The target, a DUF2442 domain-containing protein: MTLTINVTAAEYLSDYKILVKFNDSTQQILDFEDFFIANPHPQHDIYRNKEHFKNFKIEKGTLVWGEDWDLIFPVEQLHAGHIQF

The starting design, a 92-residue minibinder: SELFRRIMKREVVLHVQLLFRDGPYVSEEDKEKFRRFMKKEAEKGKKYGISPEKMFEYAEVVEELLLKYEKFDEELEREVEELFDEFMKKAQ

Folding the sequences together gives this model.
């Protein structure tokens, strides 16, 4: 059986860094700063404010921001530690 | 702007991928979230020269496309991207 990778826990660390744990017992420290720099997008802009950035949720086994999925990432990118932009 | 269009296309693909994360049938609640996301994109895209009407038409076609698939795969991704390029062409 192929294991589907899911985020199981996430903790805001500082700045734009989040510690993310996965159901395969691995973890990553992800830095989203370069993503925001390279991907200016109006629906993402509010999340450059750290108080809003900290308010993420785990939905569908990945990290999401906002009630309407304003900012999302494929779990595979989080797991690999490489956010594509 | 070309950068905005590229980022927007990627965001649509990511949202379609997310819609299928929990199984083969996309719930009405998740479809509603997708519609709201697309409405926000249409509103924000006006100042970058993107027609809200084209965005709404594209969103409807994408939702119908989802009915043909049971999972997110390379074929679905390609169709979503190709449709985006078709609907977002500049006026001739």
């Amino acid at each position: 059986m192929t294991l589907t990778i899911n985020v199981t826990a996430a903790e805001y660390l500082s700045d734009y860094k989040i510690l993310v744990k996965f159901n395969d017992s691995t973890q990553q420290i992800l830095d989203f700063e370069d993503f925001f720099i390279a991907n200016p997008h109006p629906q993402h802009d509010i999340y450059r404010n750290k108080e809003h950035f900290k308010n993420f949720k785990i939905e569908k086994g990945t990290l999401v921001w906002g009630e309407d999925w304003d900012l999302i990432f494929p779990v595979e990118q989080l797991h690999a530690g490489h956010i594509q932009f | 702007s070309e950068l905005f269009r590229r980022i927007m296309k990627r965001e649509v693909v990511l949202h379609v991928q997310l819609l299928f994360r929990d199984g083969p049938y996309v719930s009405e609640e998740d479809k509603e979230k997708f519609r709201r996301f697309m409405k926000k994109e249409a509103e924000k895209g006006k100042k970058y020269g993107i027609s809200p009407e084209k965005m709404f038409e594209y969103a409807e076609v994408v939702e119908e496309l989802l009915l043909k698939y049971e999972k997110f795969d390379e074929e679905l991704e390609r169709e979503v991207e190709e449709l985006f390029d078709e609907f977002m062409k500049k006026a001739q």

The site includes the target's stretch from Asn39 to His44, its charged neighbours Glu59 and Lys60, and its segment from Asp68 to Val75. The binder meets these with its first two helices. All structures and outcomes here are computational estimates, and none has been measured.

Each step is compared with the parent, the best design so far. Mutated residues always belong to the binder, and their contact partners to the target.

Q: Binder Val61, in helix 3, has no lasting target contact. Would V61A likely compromise the binder's hold?

A: Unlikely; the predicted hold stays about the same, and the parent stands. Alanine is equally uninvolved, which probably explains the tolerance.

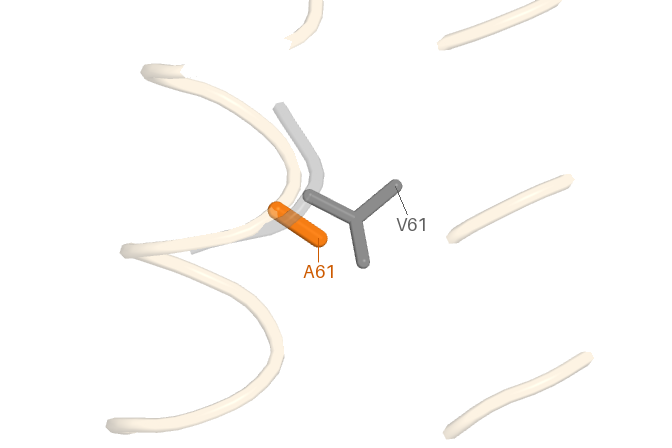
V61A, with the old side chain gray and the new orange; target residues, otherwise blue, are too distant to appear. Dashes in these pictures mark polar contacts in a single prediction; the text counts only contacts that most of the models share.

Q: Binder Leu3 rests against Pro40, Arg10 hydrogen-bonds to Asn39, and Lys44 touches Pro42. Does L3Q+R10I+K44H improve predicted binding?

A: Yes, a predicted improvement, and this becomes the parent. Gln3 still touches Pro40, Ile10 meets Phe85, and the binder's His44 contacts Pro42 and hydrogen-bonds to Gln43. Binder Arg6 takes over bonding to Asn39. Adding nonpolar contact while keeping that partner satisfied may help, but no mutation can be credited alone.

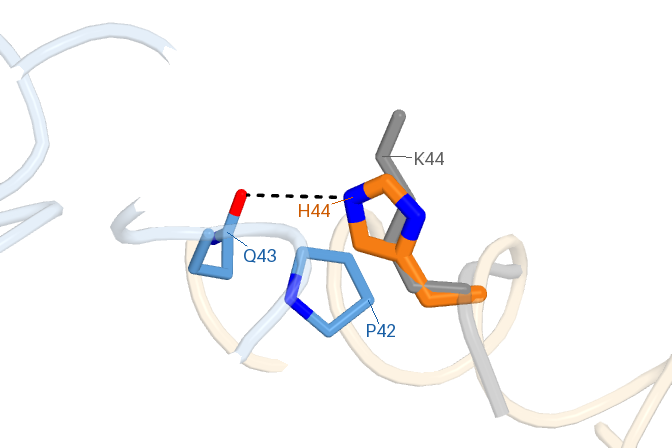
K44H beside target Pro42 and Gln43.

Q: Binder Arg36 forms a salt bridge with Asp68. Tighter or looser predicted binding after R36K?

A: Neither, really, by prediction, so arginine stays. Lysine touches Asp68 without the bridge, suggesting that this pairing is dispensable.

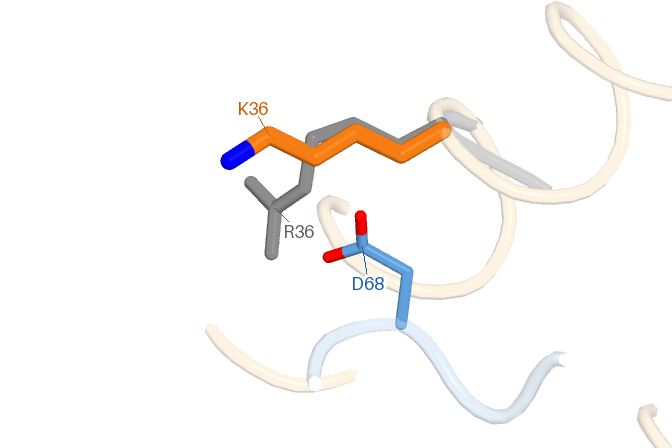
R36K beside target Asp68.

Q: Binder Arg6 bonds to Asn39, His15 bonds to Trp69's backbone and contacts Ile72, and Lys33 pairs with Glu59 while lying against Trp69. Is R6T+H15N+K33W a gain or a loss?

A: Seemingly a large loss in predicted binding, and it is discarded. Thr6 has no stable partner, while Asn15 and Trp33 merely rest against Trp69. The missing hydrogen bonds and salt bridge could all contribute.

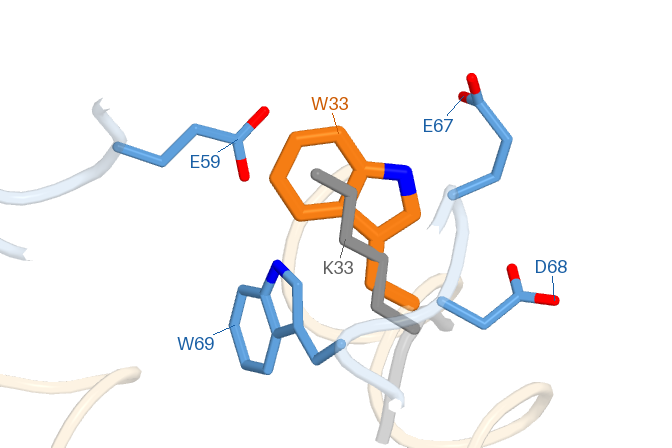
K33W with target Glu59, Asp68 and Trp69.

Q: Binder Phe4 lies against His41 and Pro42, and Arg36 pairs with Asp68. Would F4H+R36Q be expected to bind less well than the parent?

A: Yes, weaker binding is predicted, so the parent remains. His4 only grazes Pro40, and Gln36 touches Asp68 without a salt bridge. Since R36K loses that bridge harmlessly, the missing phenyl ring is the likelier cause.

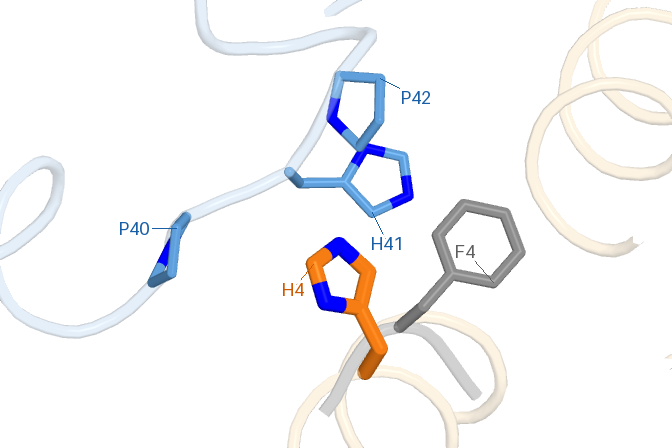
F4H with target Pro40, His41 and Pro42.

Q: Binder Phe4 contacts His41 and Pro42, Lys40 pairs with Asp68 and Asp70, and Glu41 hydrogen-bonds to His41. With F4S+K40R+E41N, would the binder be expected to hold more firmly?

A: No, less firmly in the model, and the set is dropped. Arg40 preserves the salt bridges and Ser4's backbone bonds to His41, but Asn41 scarcely reaches His41 or Gln43. Thinner packing around target His41 plausibly accounts for the decline.

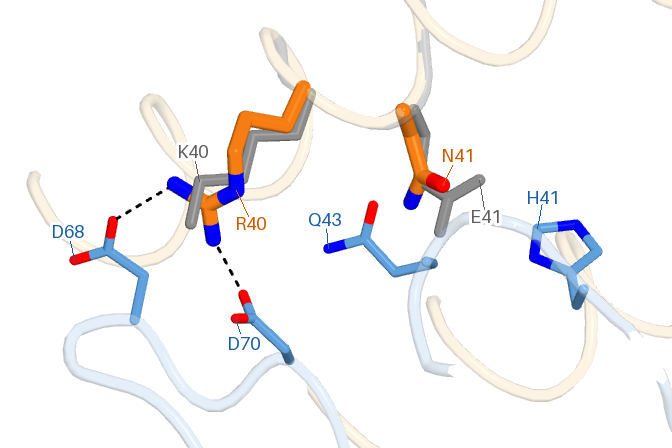
K40R+E41N with target His41, Gln43, Asp68 and Asp70.

Q: Binder Arg21 bonds to Asn6 and Ile5's backbone, and binder His44 to Gln43. Would R21K+H44F likely compromise the hold?

A: Unlikely; the computed hold is similar, and the parent stays. Lys21 bonds to Asn6 and Lys60's backbone, while Phe44 keeps a ring against Pro42 and Gln43. Each seems an adequate substitute.

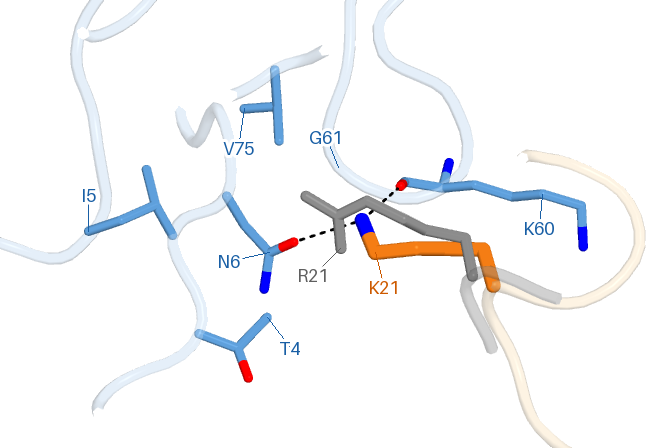
R21K with target Ile5, Asn6, Lys60 and Val75.

Q: Binder Lys33 pairs with Glu59 and lies along Trp69. Does K33W alone represent an improvement?

A: No, a large predicted regression, so lysine is retained. Tryptophan still touches Trp69, but the salt bridge disappears and binder Asp30 loses its Trp69 contact. Lysine probably fits because it offers a slim hydrocarbon stem to the ring and a positive tip to the acid. This mutation could explain much of the R6T+H15N+K33W result.

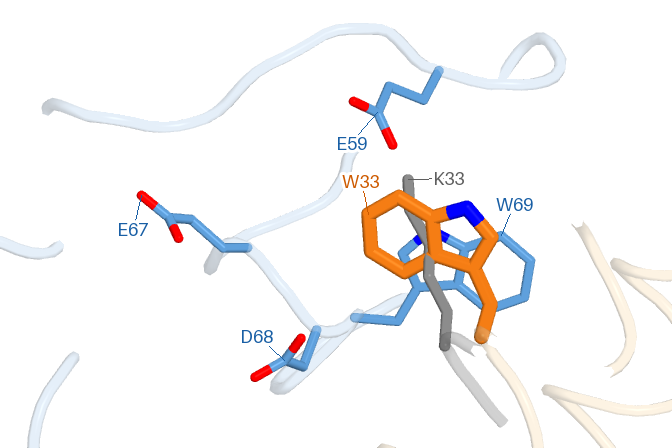
K33W near target Glu59, Glu67, Asp68 and Trp69.

Q: Binder Glu11 touches and hydrogen-bonds to target His44. Tighter or looser after E11Q?

A: Tighter, by prediction, making this the parent. Gln11 nestles against target His44 and Leu71 and bonds to Ile72's backbone. Binder His15 and Lys33 also gain bonds to the target's backbone. An amide can donate hydrogen bonds and is easier to bury than a carboxylate, which may suit this spot.

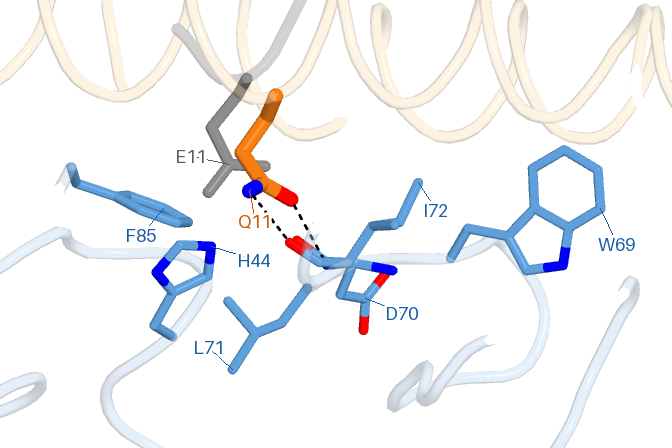
E11Q with target His44, Leu71 and Ile72.

Q: Binder Met8 just brushes His41. Is M8G a gain or a loss?

A: Seemingly neither; a predicted wash, and methionine stays. Gly8 also brushes His41, so the side chain apparently adds little.

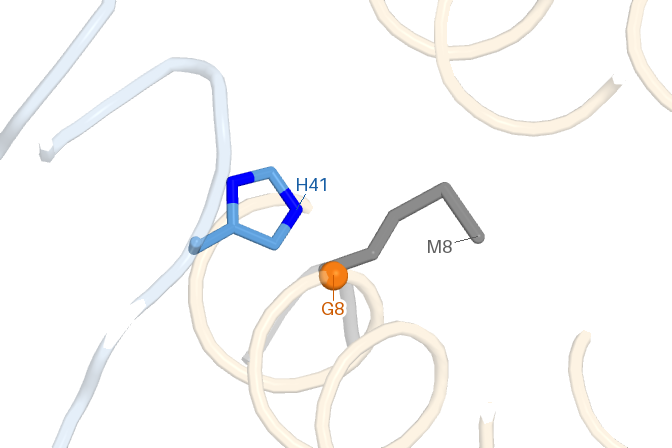
M8G beside target His41.

Q: Binder Phe4 contacts His41 and Pro42, Asp30 pairs with Lys60, and Glu41 bonds to His41 and Gln43. Is weaker binding expected from F4V+D30T+E41R?

A: Yes, far weaker binding is predicted, and the parent is kept. Val4 reaches only His41, Thr30 disengages, and Arg41 leaves His41, bonding to Gln43 and Asp70's backbone. Lost packing and charge pairing probably outweigh the new bond, though the blame cannot be apportioned.

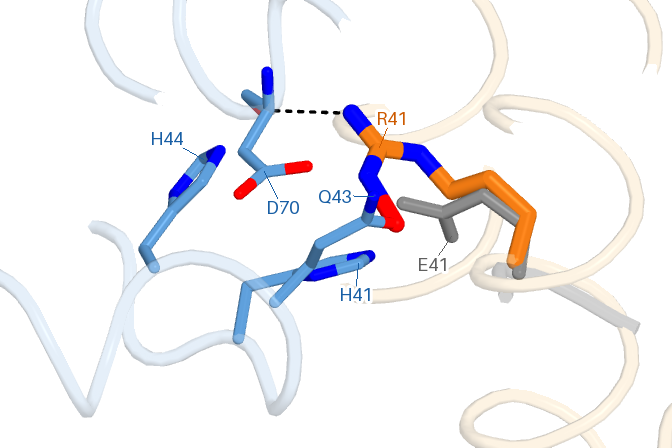
E41R with target His41, Gln43, His44 and Asp70.

Q: Binder Gln17 lightly contacts Glu76. Given Q17R, would the modelled binder hold more firmly?

A: No, about as firmly in the model, so it is not adopted. Arg17 forms a salt bridge with Glu76, perhaps too peripheral to repay the cost of shedding water.

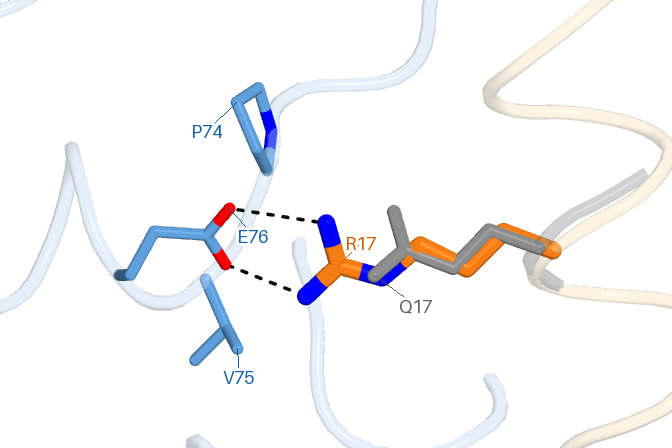
Q17R with target Pro74, Val75 and Glu76.

Q: Binder Asp30 pairs with Lys60 and touches Trp69, while Phe37 leans on Gln43. Would D30K+F37L likely compromise the hold?

A: Yes, the predicted hold weakens, and the parent stands. Lys30 finds no lasting partner, Leu37 shifts to Asp68 and Trp69, and binder Gln11 loses its bond to Ile72. Reversing the charge facing target Lys60 is a plausible cause, though it is not isolated.

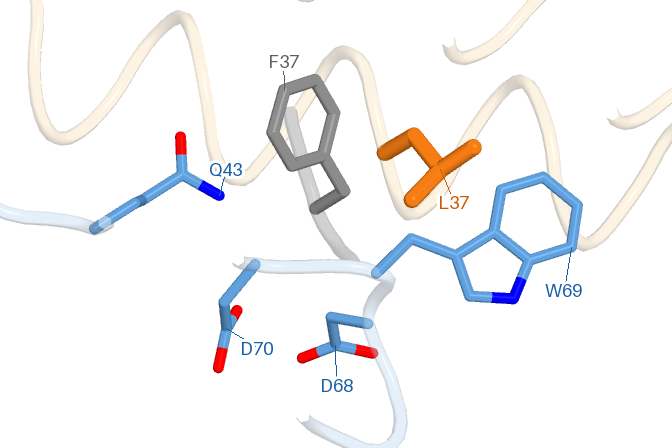
F37L with target Gln43, Asp68 and Trp69.

Q: Binder Leu19 sits against Trp69, while Phe87, in helix 4, has no regular target contact. Does L19M+F87Y improve predicted binding?

A: Yes, a computed improvement, and both mutations carry forward. Met19 only skims Lys60 and Trp69, Tyr87 stays off the interface, and binder Ile7 gains contact with Phe85. These contacts do not clearly explain the gain.

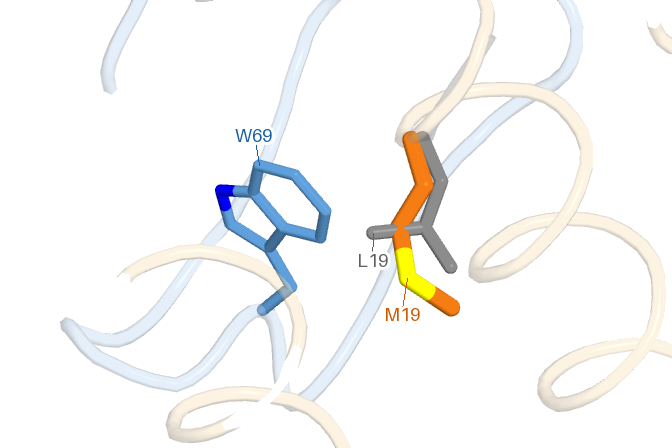
L19M beside target Trp69.

Q: Binder Lys71 sits in a loop without a target partner. Tighter or looser after K71S?

A: Neither, the model suggests, and lysine remains. Serine likewise leaves the target alone.

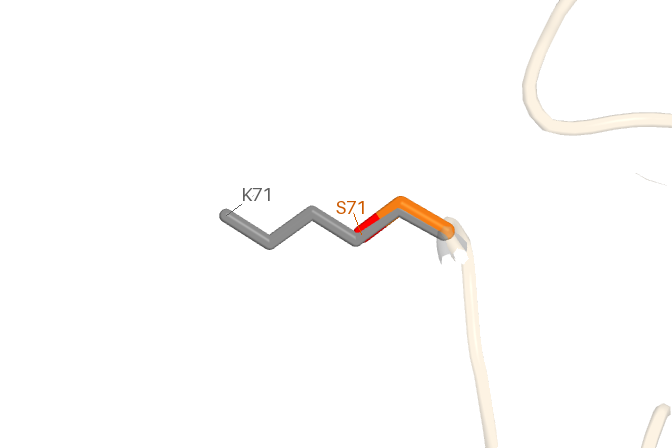
K71S, with no target residue near enough to draw.

Q: Neither Arg5 nor Gln17 of this parent consistently touches the target. Is R5L+Q17R a gain or a loss?

A: Seemingly a wash for predicted binding, so neither is kept. Leu5 stays uninvolved, and Arg17 again pairs with Glu76 without evident benefit.

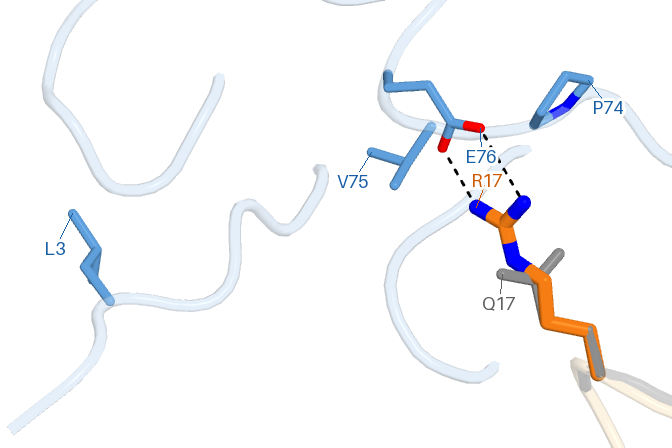
Q17R with target Leu3, Pro74, Val75 and Glu76.

Q: Binder Tyr58, in helix 3, lacks a stable target contact, as does Gln17. Would Q17R+Y58F be expected to bind less well?

A: No, comparable binding is predicted, and the parent stays. Phe58 finds no partner, and the returning Arg17 bridge to Glu76 appears to add little.

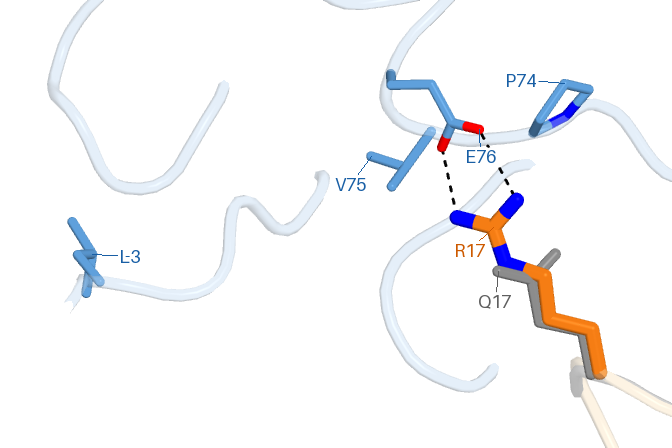
Q17R near target Leu3, Pro74, Val75 and Glu76.

Q: Binder Lys54, in helix 3, lies outside the interface. With K54I, would the binder be predicted to hold more firmly?

A: No, the expected hold is much as before, so it is set aside. Isoleucine does not engage the target either.

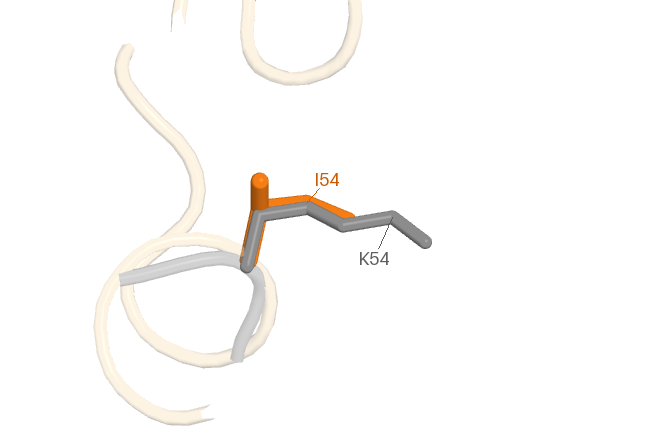
K54I, with no target residue in range.

Q: Binder Ile7 fits against Asn39, His41 and Phe85, while Lys47 grazes Pro42. Would I7F+K47M likely compromise the hold?

A: Yes, a weaker hold is predicted, and the pair is rejected. Met47 disengages, while Phe7 additionally reaches target Phe35, His44 and Leu71. However, binder Arg6 and His15 lose their bonds to Asn39 and Asp68, respectively, and binder Gln11 leaves target His44. The larger ring may crowd its neighbours.

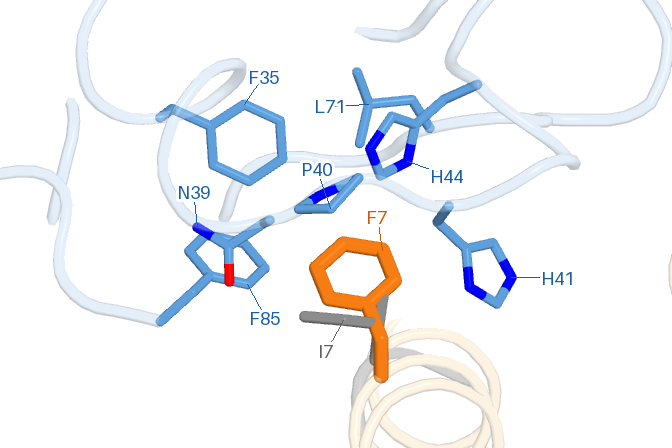
I7F with target Phe35, Asn39, His41, His44, Leu71 and Phe85.

The best design overall carries L3Q+R10I+E11Q+L19M+K44H+F87Y and is predicted to bind far better than the start, with a confidently modelled interface.

Its sequence: SEQFRRIMKIQVVLHVQLMFRDGPYVSEEDKEKFRRFMKKEAEHGKKYGISPEKMFEYAEVVEELLLKYEKFDEELEREVEELFDEYMKKAQ

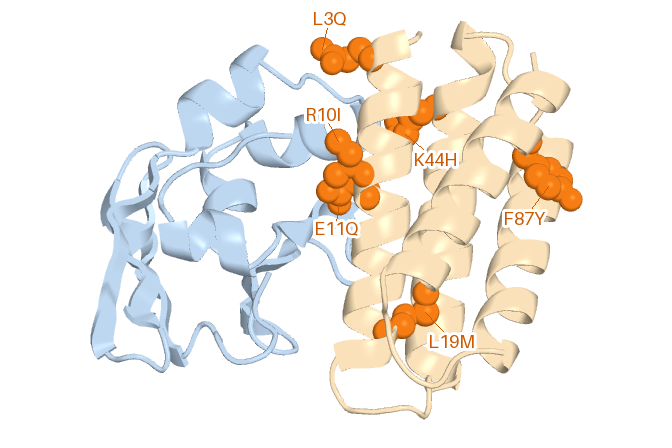
The final complex, with the target pale blue, the binder pale orange and the mutated side chains as orange spheres.

Along binder helix 1, the predictions most clearly favor neutral glutamine over glutamate at position 11, by the backbone of target Ile72. They also appear to favor phenylalanine at 4 against target His41 and Pro42, and medium-sized nonpolar residues at 7 and 10 against target Phe85. Binder Leu14, His15 and Leu18 cover the target's Trp69 and Ile72 patch, though their separate contributions are untested. Binder Met19 and Tyr87 are supported only as a pair.

On helix 2, the favored designs complement the target's charges. A slender, positive lysine at 33 facing target Glu59 has the strongest support. An acid at 30 facing target Lys60, a base at 40 facing target Asp68 and Asp70, and glutamate at 41 bonding to target His41 complete the pattern, on less direct evidence.

The predictions argue against tryptophan at binder position 33 and, more tentatively, against extra bulk at 7, smaller residues at 4, or removing the acids at 30 and 41. They offer no reward for a salt bridge to target Glu76 or for the mutations tried in helix 3.